Interviewer: The target is an outer surface protein from Bacilli, possibly just one domain of it: MLGFSVYLNQPIDDLIANNCLHMQQSGFTEVFTSMHIPEDDVTLYLKRVQALGQICRENHLDLMIDIESDSLEHIGLSLDNPQAIKAFGITGLRIDFGISNQQIAGLSQHLKIALNASTLSESDLVALKTANANFQNMEAWHNYYPRNETGLARDWFIRTNQWLKESGFTTQAFIPGDGQLRGPIKSGLPTLEEHRGQHPLACALDLLALSVDKVFIGDPQLRPATLMQFSDYFQTQTMTLHCVRETNQLPDYLFTTQFHNRRDVARDVIRLEEGRPLCKSTVVPLACATRPIGSLTIDNLDYGRYMGELQITKTNLPGNPQVNVLGKIIDSELPLLPFILAGQAIQLKEQL

The starting minibinder is: PSIDDFDFDKFDLDSGDLDEIKIEIMREFIKLFGPDFVDSFDDVAKEEDDPYIAFMAWYHKNKSNFSDEQKEDFRKFANRYHNFMIDHEENR

Predicted structure:
């Protein structure tokens, strides 16, 4: 499941509504926000919360709100009336401080309830089960870490997330965006430190492979090309990769064909099944060049029956006079290559 | 008199007259909070079509002047207003 963040420190206007619709059409199903309502601006933030809730209802988006002390009270809501919270378009609460496990269990009958994954204990789990919490609505959300170098270590994250899933929680983690980053630090909002500055789709696929149930973009924006890659992957099962040419002698079918990785997965290369069948012309050898990771190559005439074989390198390979280098996958997308599994559909696009 | 005694069932939300709803709520608030708030409420009500937004804006403008009992009465009013609106399934 994919989610994204909309923060209330801005007008909730037609631009936000159009973005929410576009994200929904691209496979995103839930919005996260932090409900931090300054006492001097209550009317403004009340209108913003109502507008966001309406946008989410209209687009069939769930809305998870991180509660801070007094923010619900400032807009006249309370945990004693979860139906009023739902009428605002809010489908879940990420709860901070001051709420007993008995009260949490009661809320879980009406709303999705997200608890802090970093502070949940075995005694909390026992108390929640004893109080008959509805675990279909119980979630454990990992934090995001705006301060550089404070994102979680991978091994600790895996063990913690596994315990949370075994305990019955739906688990969630954050990935950074690659458009406008959230201030004031603007260093990304990942859960895992190794995801900071990395391609958002690669981060999402990594978390899903670690059995995280919900992946949220913590920052407010993806670049349009990145959002298209999410949509292609989750809506059409196609990995879209961007490349730059290193020769003018490109096959005319390179950017118009839907390729597939072979079902027998090679260790060092992605072998595009359609390459040799599509090659109808002699591939004249070019000057021999090294094949660093992400090189897009075609086997030339001197490779005999392999002439026309299209490959993308998954590691650094030496030059081969039987292989022409056509171009390279852009550096930011190299982290996607390990997620190209058996039979994966691939679309290549030229980065100009 | 207590804000708990306010009878939301008097209002016909299907009529669509939000100004009438605001006026009736103002009359009940005069009983509870006194007539001195009337001008501040009227100013907010002119700017805000939604009665709920109007009452929340008014409350926060005057909050520092209310006793703890009056603040609790307003919280109960807000909760009852939500339940009333949910029961009628009306939108602004």

Designer: All structures and binding effects here are computed, not measured.

Interviewer: With phenylalanine in place of the binder's Ile86, does predicted binding go up, down or stay flat?

Designer: Down. Ile86, in helix 4, rests against the target's Gln83 and Ala87. The bulkier ring may not fit there, but this variant has no reliable pose to show it. The starting design remains the baseline.

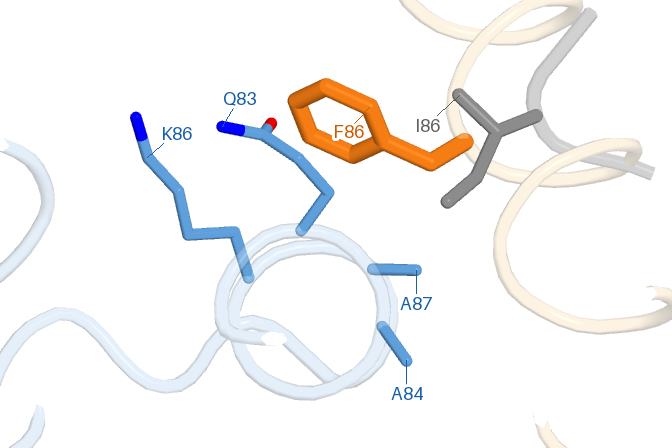
Phenylalanine (new side chain, orange) in place of Ile86 (old, gray), with the target's Gln83, Ala84, Lys86 and Ala87 (blue). Each close-up shows one of several predicted models, with close polar atoms joined by dashes; the discussion ignores those that don't recur across predictions.

Interviewer: How do you rate valine in place of Ile53, with leucine in place of Ala78?

Designer: Strongly positive for predicted affinity, so both enter the baseline. In helix 3, valine keeps isoleucine's contacts with the target's Leu46 and Lys47 but leaves Gln50, which now hydrogen-bonds to the binder's Asp50. In helix 4, leucine meets the target's Gly76 as alanine does, perhaps covering it better. The target's Phe88 trades the binder's His82 for Tyr52. This variant cannot separate the two replacements.

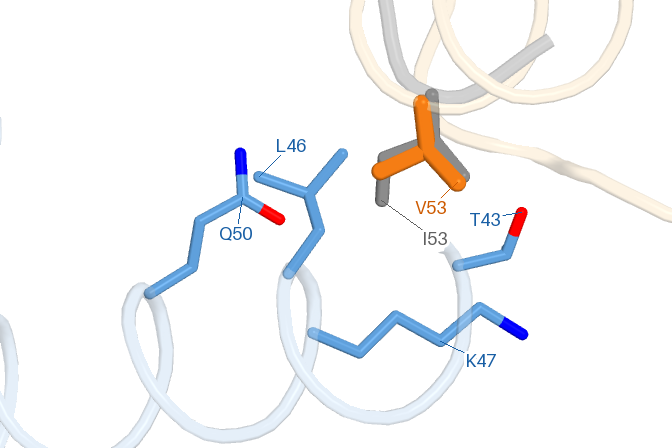
Valine in place of Ile53, near the target's Thr43, Leu46, Lys47 and Gln50.

Interviewer: Is glutamine in place of Lys10, with lysine in place of Glu24, tolerated?

Designer: Yes, predicted affinity even improves, and both are kept. Neither binder position, one in a loop and one in helix 1, steadily touches the target before or after, so contacts don't explain the gain.

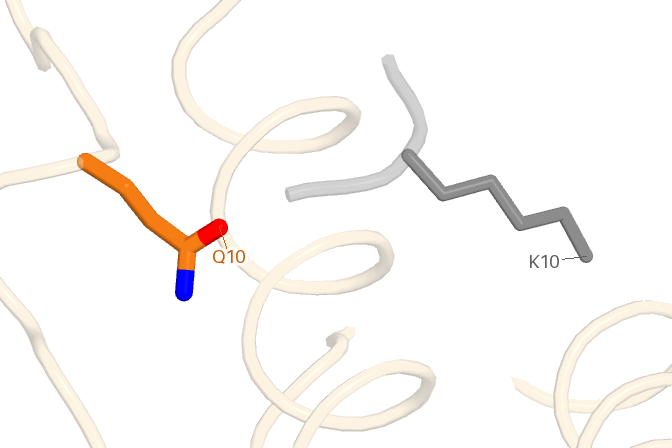
Glutamine in place of Lys10, with the old binder overlaid on the new pose and no target residue nearby.

Interviewer: What is the expected effect of methionine in place of His60, with histidine in place of Leu78?

Designer: Much weaker binding, so the baseline stands. His60, in helix 3, lies against the target's Val42 and His74 and hydrogen-bonds to the latter's backbone. Methionine touches both, plus Glu39, but cannot make that bond. His78 still meets Gly76. The pose shifts, and the binder's Asp50, Tyr52 and Asn79 each lose a hydrogen bond. Either replacement could be responsible.

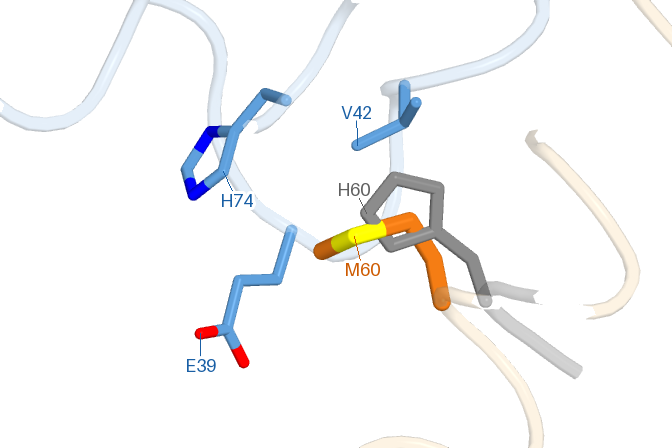
Methionine in place of His60, beside the target's Glu39, Val42 and His74.

Interviewer: Up, down or flat for serine in place of Asp50, with lysine in place of His60?

Designer: Far down in the prediction, and neither is kept. The replacements remove the binder side chains that hydrogen-bond to the target's Gln50 and His74, but the modelled pose is too uncertain to say what the new ones do.

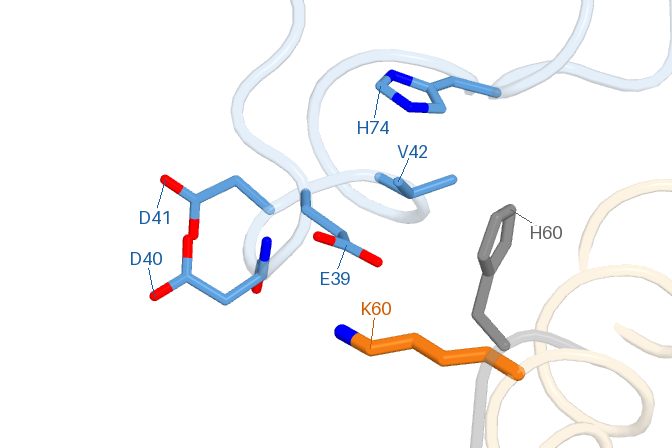
Lysine in place of His60, near the target's Glu39, Asp40, Asp41, Val42 and His74.

Interviewer: How would you rate histidine in place of Asn83?

Designer: Strongly negative, by the prediction, so asparagine stays. From helix 4 it hydrogen-bonds to the target's Asn81, while histidine finds no lasting partner. The binder's His82 also loses its bond to the Gly76 backbone, and new contacts, including a salt bridge from the binder's Arg75 to Asp80, don't compensate. The small amide seems to help seat this helix.

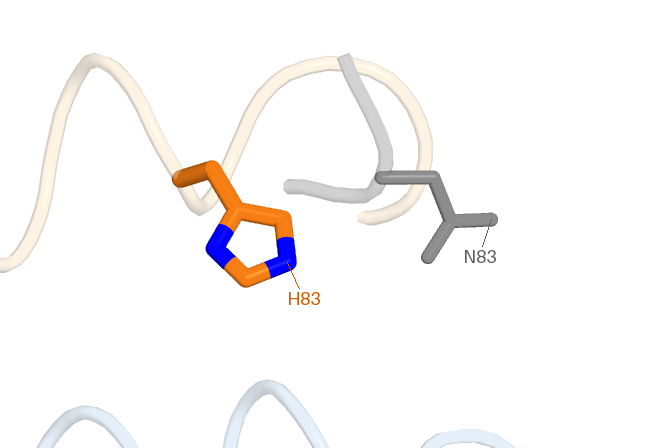
Histidine in place of Asn83, with the old binder overlaid on the new pose and no target residue nearby.

Interviewer: Does the binder tolerate arginine in place of His82, with aspartate in place of Asn83?

Designer: No, predicted affinity falls sharply, and both are dropped. His82 bonds to the target's Gly76 backbone and sits against Leu77 and Ala84, whereas arginine retains only Ala84. Aspartate loses the bond to Asn81, perhaps because it lacks asparagine's hydrogen-bond donor. The blame can't be divided.

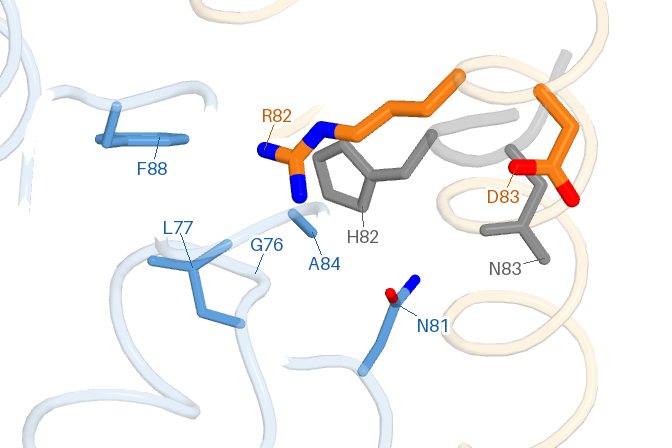
Arginine and aspartate in place of His82 and Asn83, with the target's Gly76, Leu77, Asn81, Ala84 and Phe88.

Interviewer: What should we expect from leucine in place of Asn79?

Designer: About the same predicted binding, so the baseline is unchanged. Leucine gives up a hydrogen bond from helix 4 to the target's Asn81 but still leans on that residue, suggesting that this bond is dispensable.

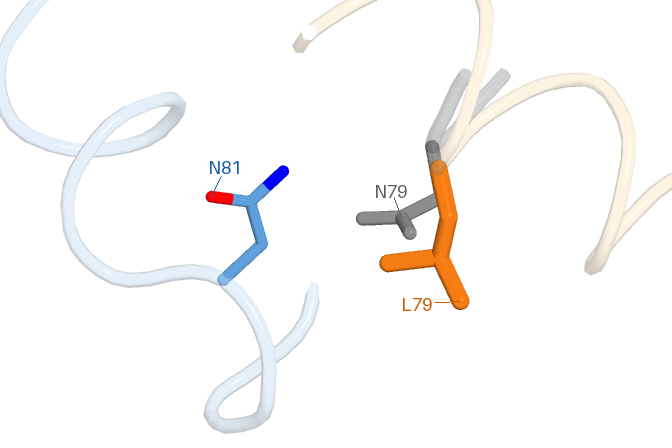
Leucine in place of Asn79, beside the target's Asn81.

Interviewer: Which way does binding go with asparagine in place of Tyr52 and leucine in place of His60?

Designer: Steeply down, as modelled, and neither is adopted. Tyr52, in helix 3, spans the target's Leu46 and Phe88 and bonds to the backbone of Ile75 and Gly76. The shorter asparagine only grazes Leu46 and Gln50. Leucine keeps Val42 but loses His74, and the binder's Met56 leaves Ile75. New salt bridges elsewhere don't make up for it, and either replacement could account for the drop.

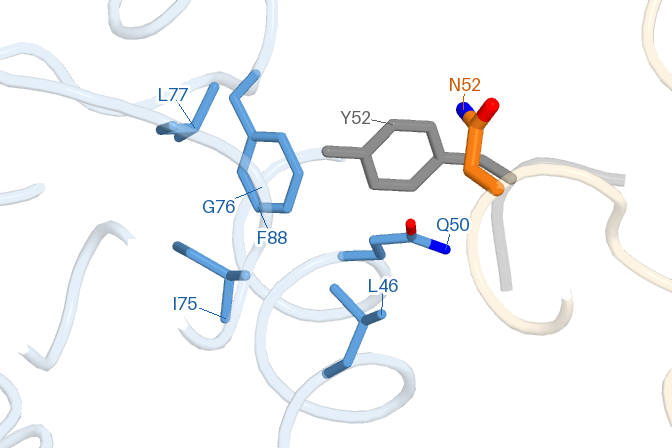
Asparagine in place of Tyr52, with the target's Leu46, Gln50, Ile75, Gly76, Leu77 and Phe88.

Interviewer: Positive, negative or null for alanine in place of Ser15?

Designer: Positive for predicted affinity, and it joins the baseline. This binder loop position has no stable target contact with either residue, so the reason is unclear. The bond from the binder's Asp50 to Gln50 disappears, so it seems unnecessary.

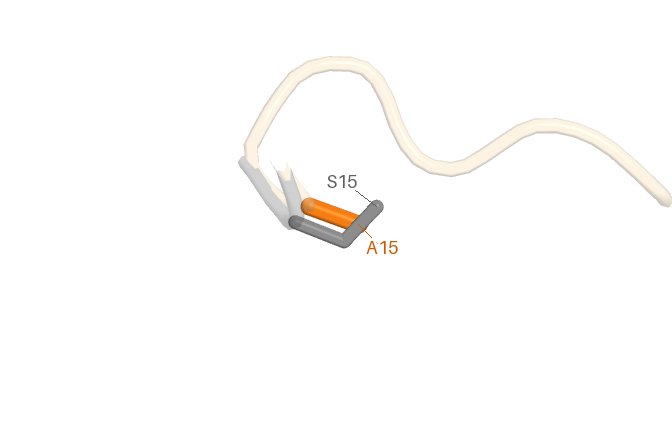
Alanine in place of Ser15, with no target residue nearby.

Interviewer: Is phenylalanine in place of Leu78, with threonine in place of Ile86, tolerated?

Designer: No, much predicted affinity is lost, and the baseline holds. Phenylalanine still meets the target's Gly76, but the smaller, more polar threonine lets go of Gln83 and Ala87. The binder's Tyr52 also loses its bond to Gly76. Either replacement may be at fault.

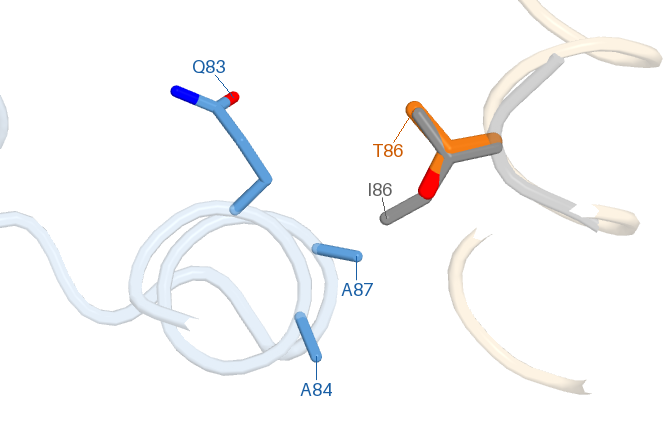
Threonine in place of Ile86, near the target's Gln83, Ala84 and Ala87.

Interviewer: What is expected of tyrosine in place of His82?

Designer: Greatly diminished binding, so histidine stays. Tyrosine keeps the target's Leu77 and Ala84 and adds Phe88, and the binder's Asp50 regains Gln50. But the bond to the Gly76 backbone is gone, as with arginine. Histidine's compact ring probably places a donor where longer side chains cannot.

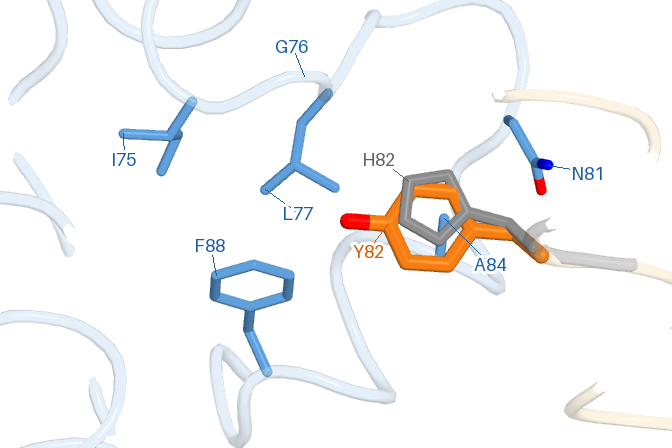
Tyrosine in place of His82, with the target's Ile75, Gly76, Leu77, Asn81, Ala84 and Phe88.

Interviewer: Up, down or flat with alanine in place of Leu78?

Designer: Far down in the prediction, so leucine stays. Alanine still touches the target's Gly76, but Phe88 returns from the binder's Tyr52 to His82, and Tyr52 loses its Gly76 bond. This reversal isolates leucine's contribution, which may lie in keeping Tyr52 seated.

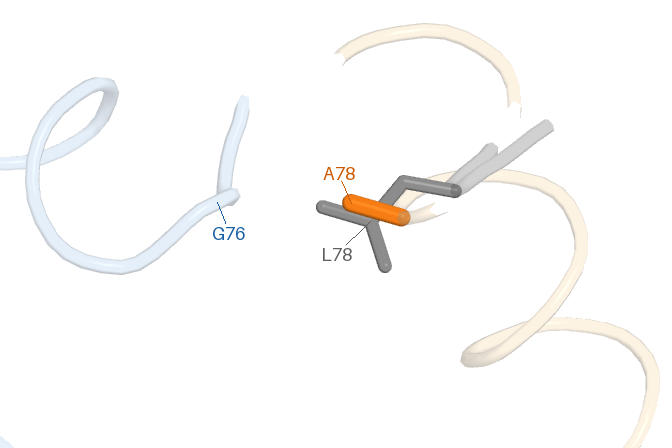
Alanine in place of Leu78, beside the target's Gly76.

Interviewer: Which design is best overall?

Designer: The one carrying Gln10, Ala15, Lys24, Val53 and Leu78, with a confidently modelled interface and far better predicted binding than the start: PSIDDFDFDQFDLDAGDLDEIKIKIMREFIKLFGPDFVDSFDDVAKEEDDPYVAFMAWYHKNKSNFSDEQKEDFRKFLNRYHNFMIDHEENR

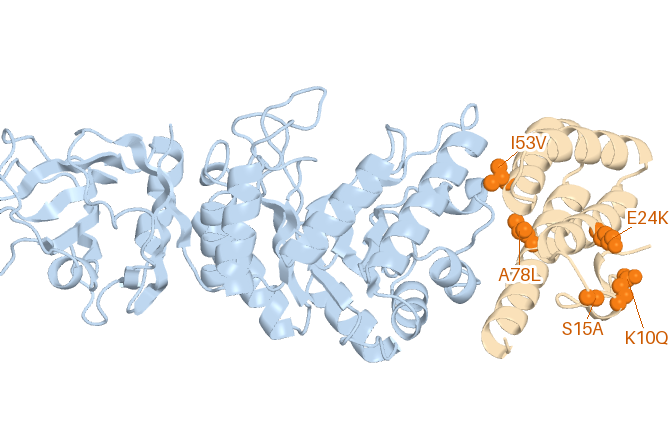
The final complex, target pale blue and binder pale orange, with side chains that differ from the start as orange spheres.

Interviewer: What does this target want from a binder?

Designer: The predictions favor hydrogen bonds to its backbone from His74 to Gly76, made by the binder's Tyr52, His60 and His82, though the first two are only ever replaced alongside other residues. They also favor leucine at binder position 78 over Gly76, asparagine at 83 for Asn81, and isoleucine at 86 against Gln83 and Ala87. The binder's Val53 and Met56 add nonpolar cover on Leu46, while its Glu48 and Lys63 pair with Lys47 and Glu39, although those salt bridges are untested. Position 79 accepts leucine as well as asparagine.

The predictions argue against shrinking Leu78, putting phenylalanine at 86 or histidine at 83, and trading His82's backbone bond for extra packing.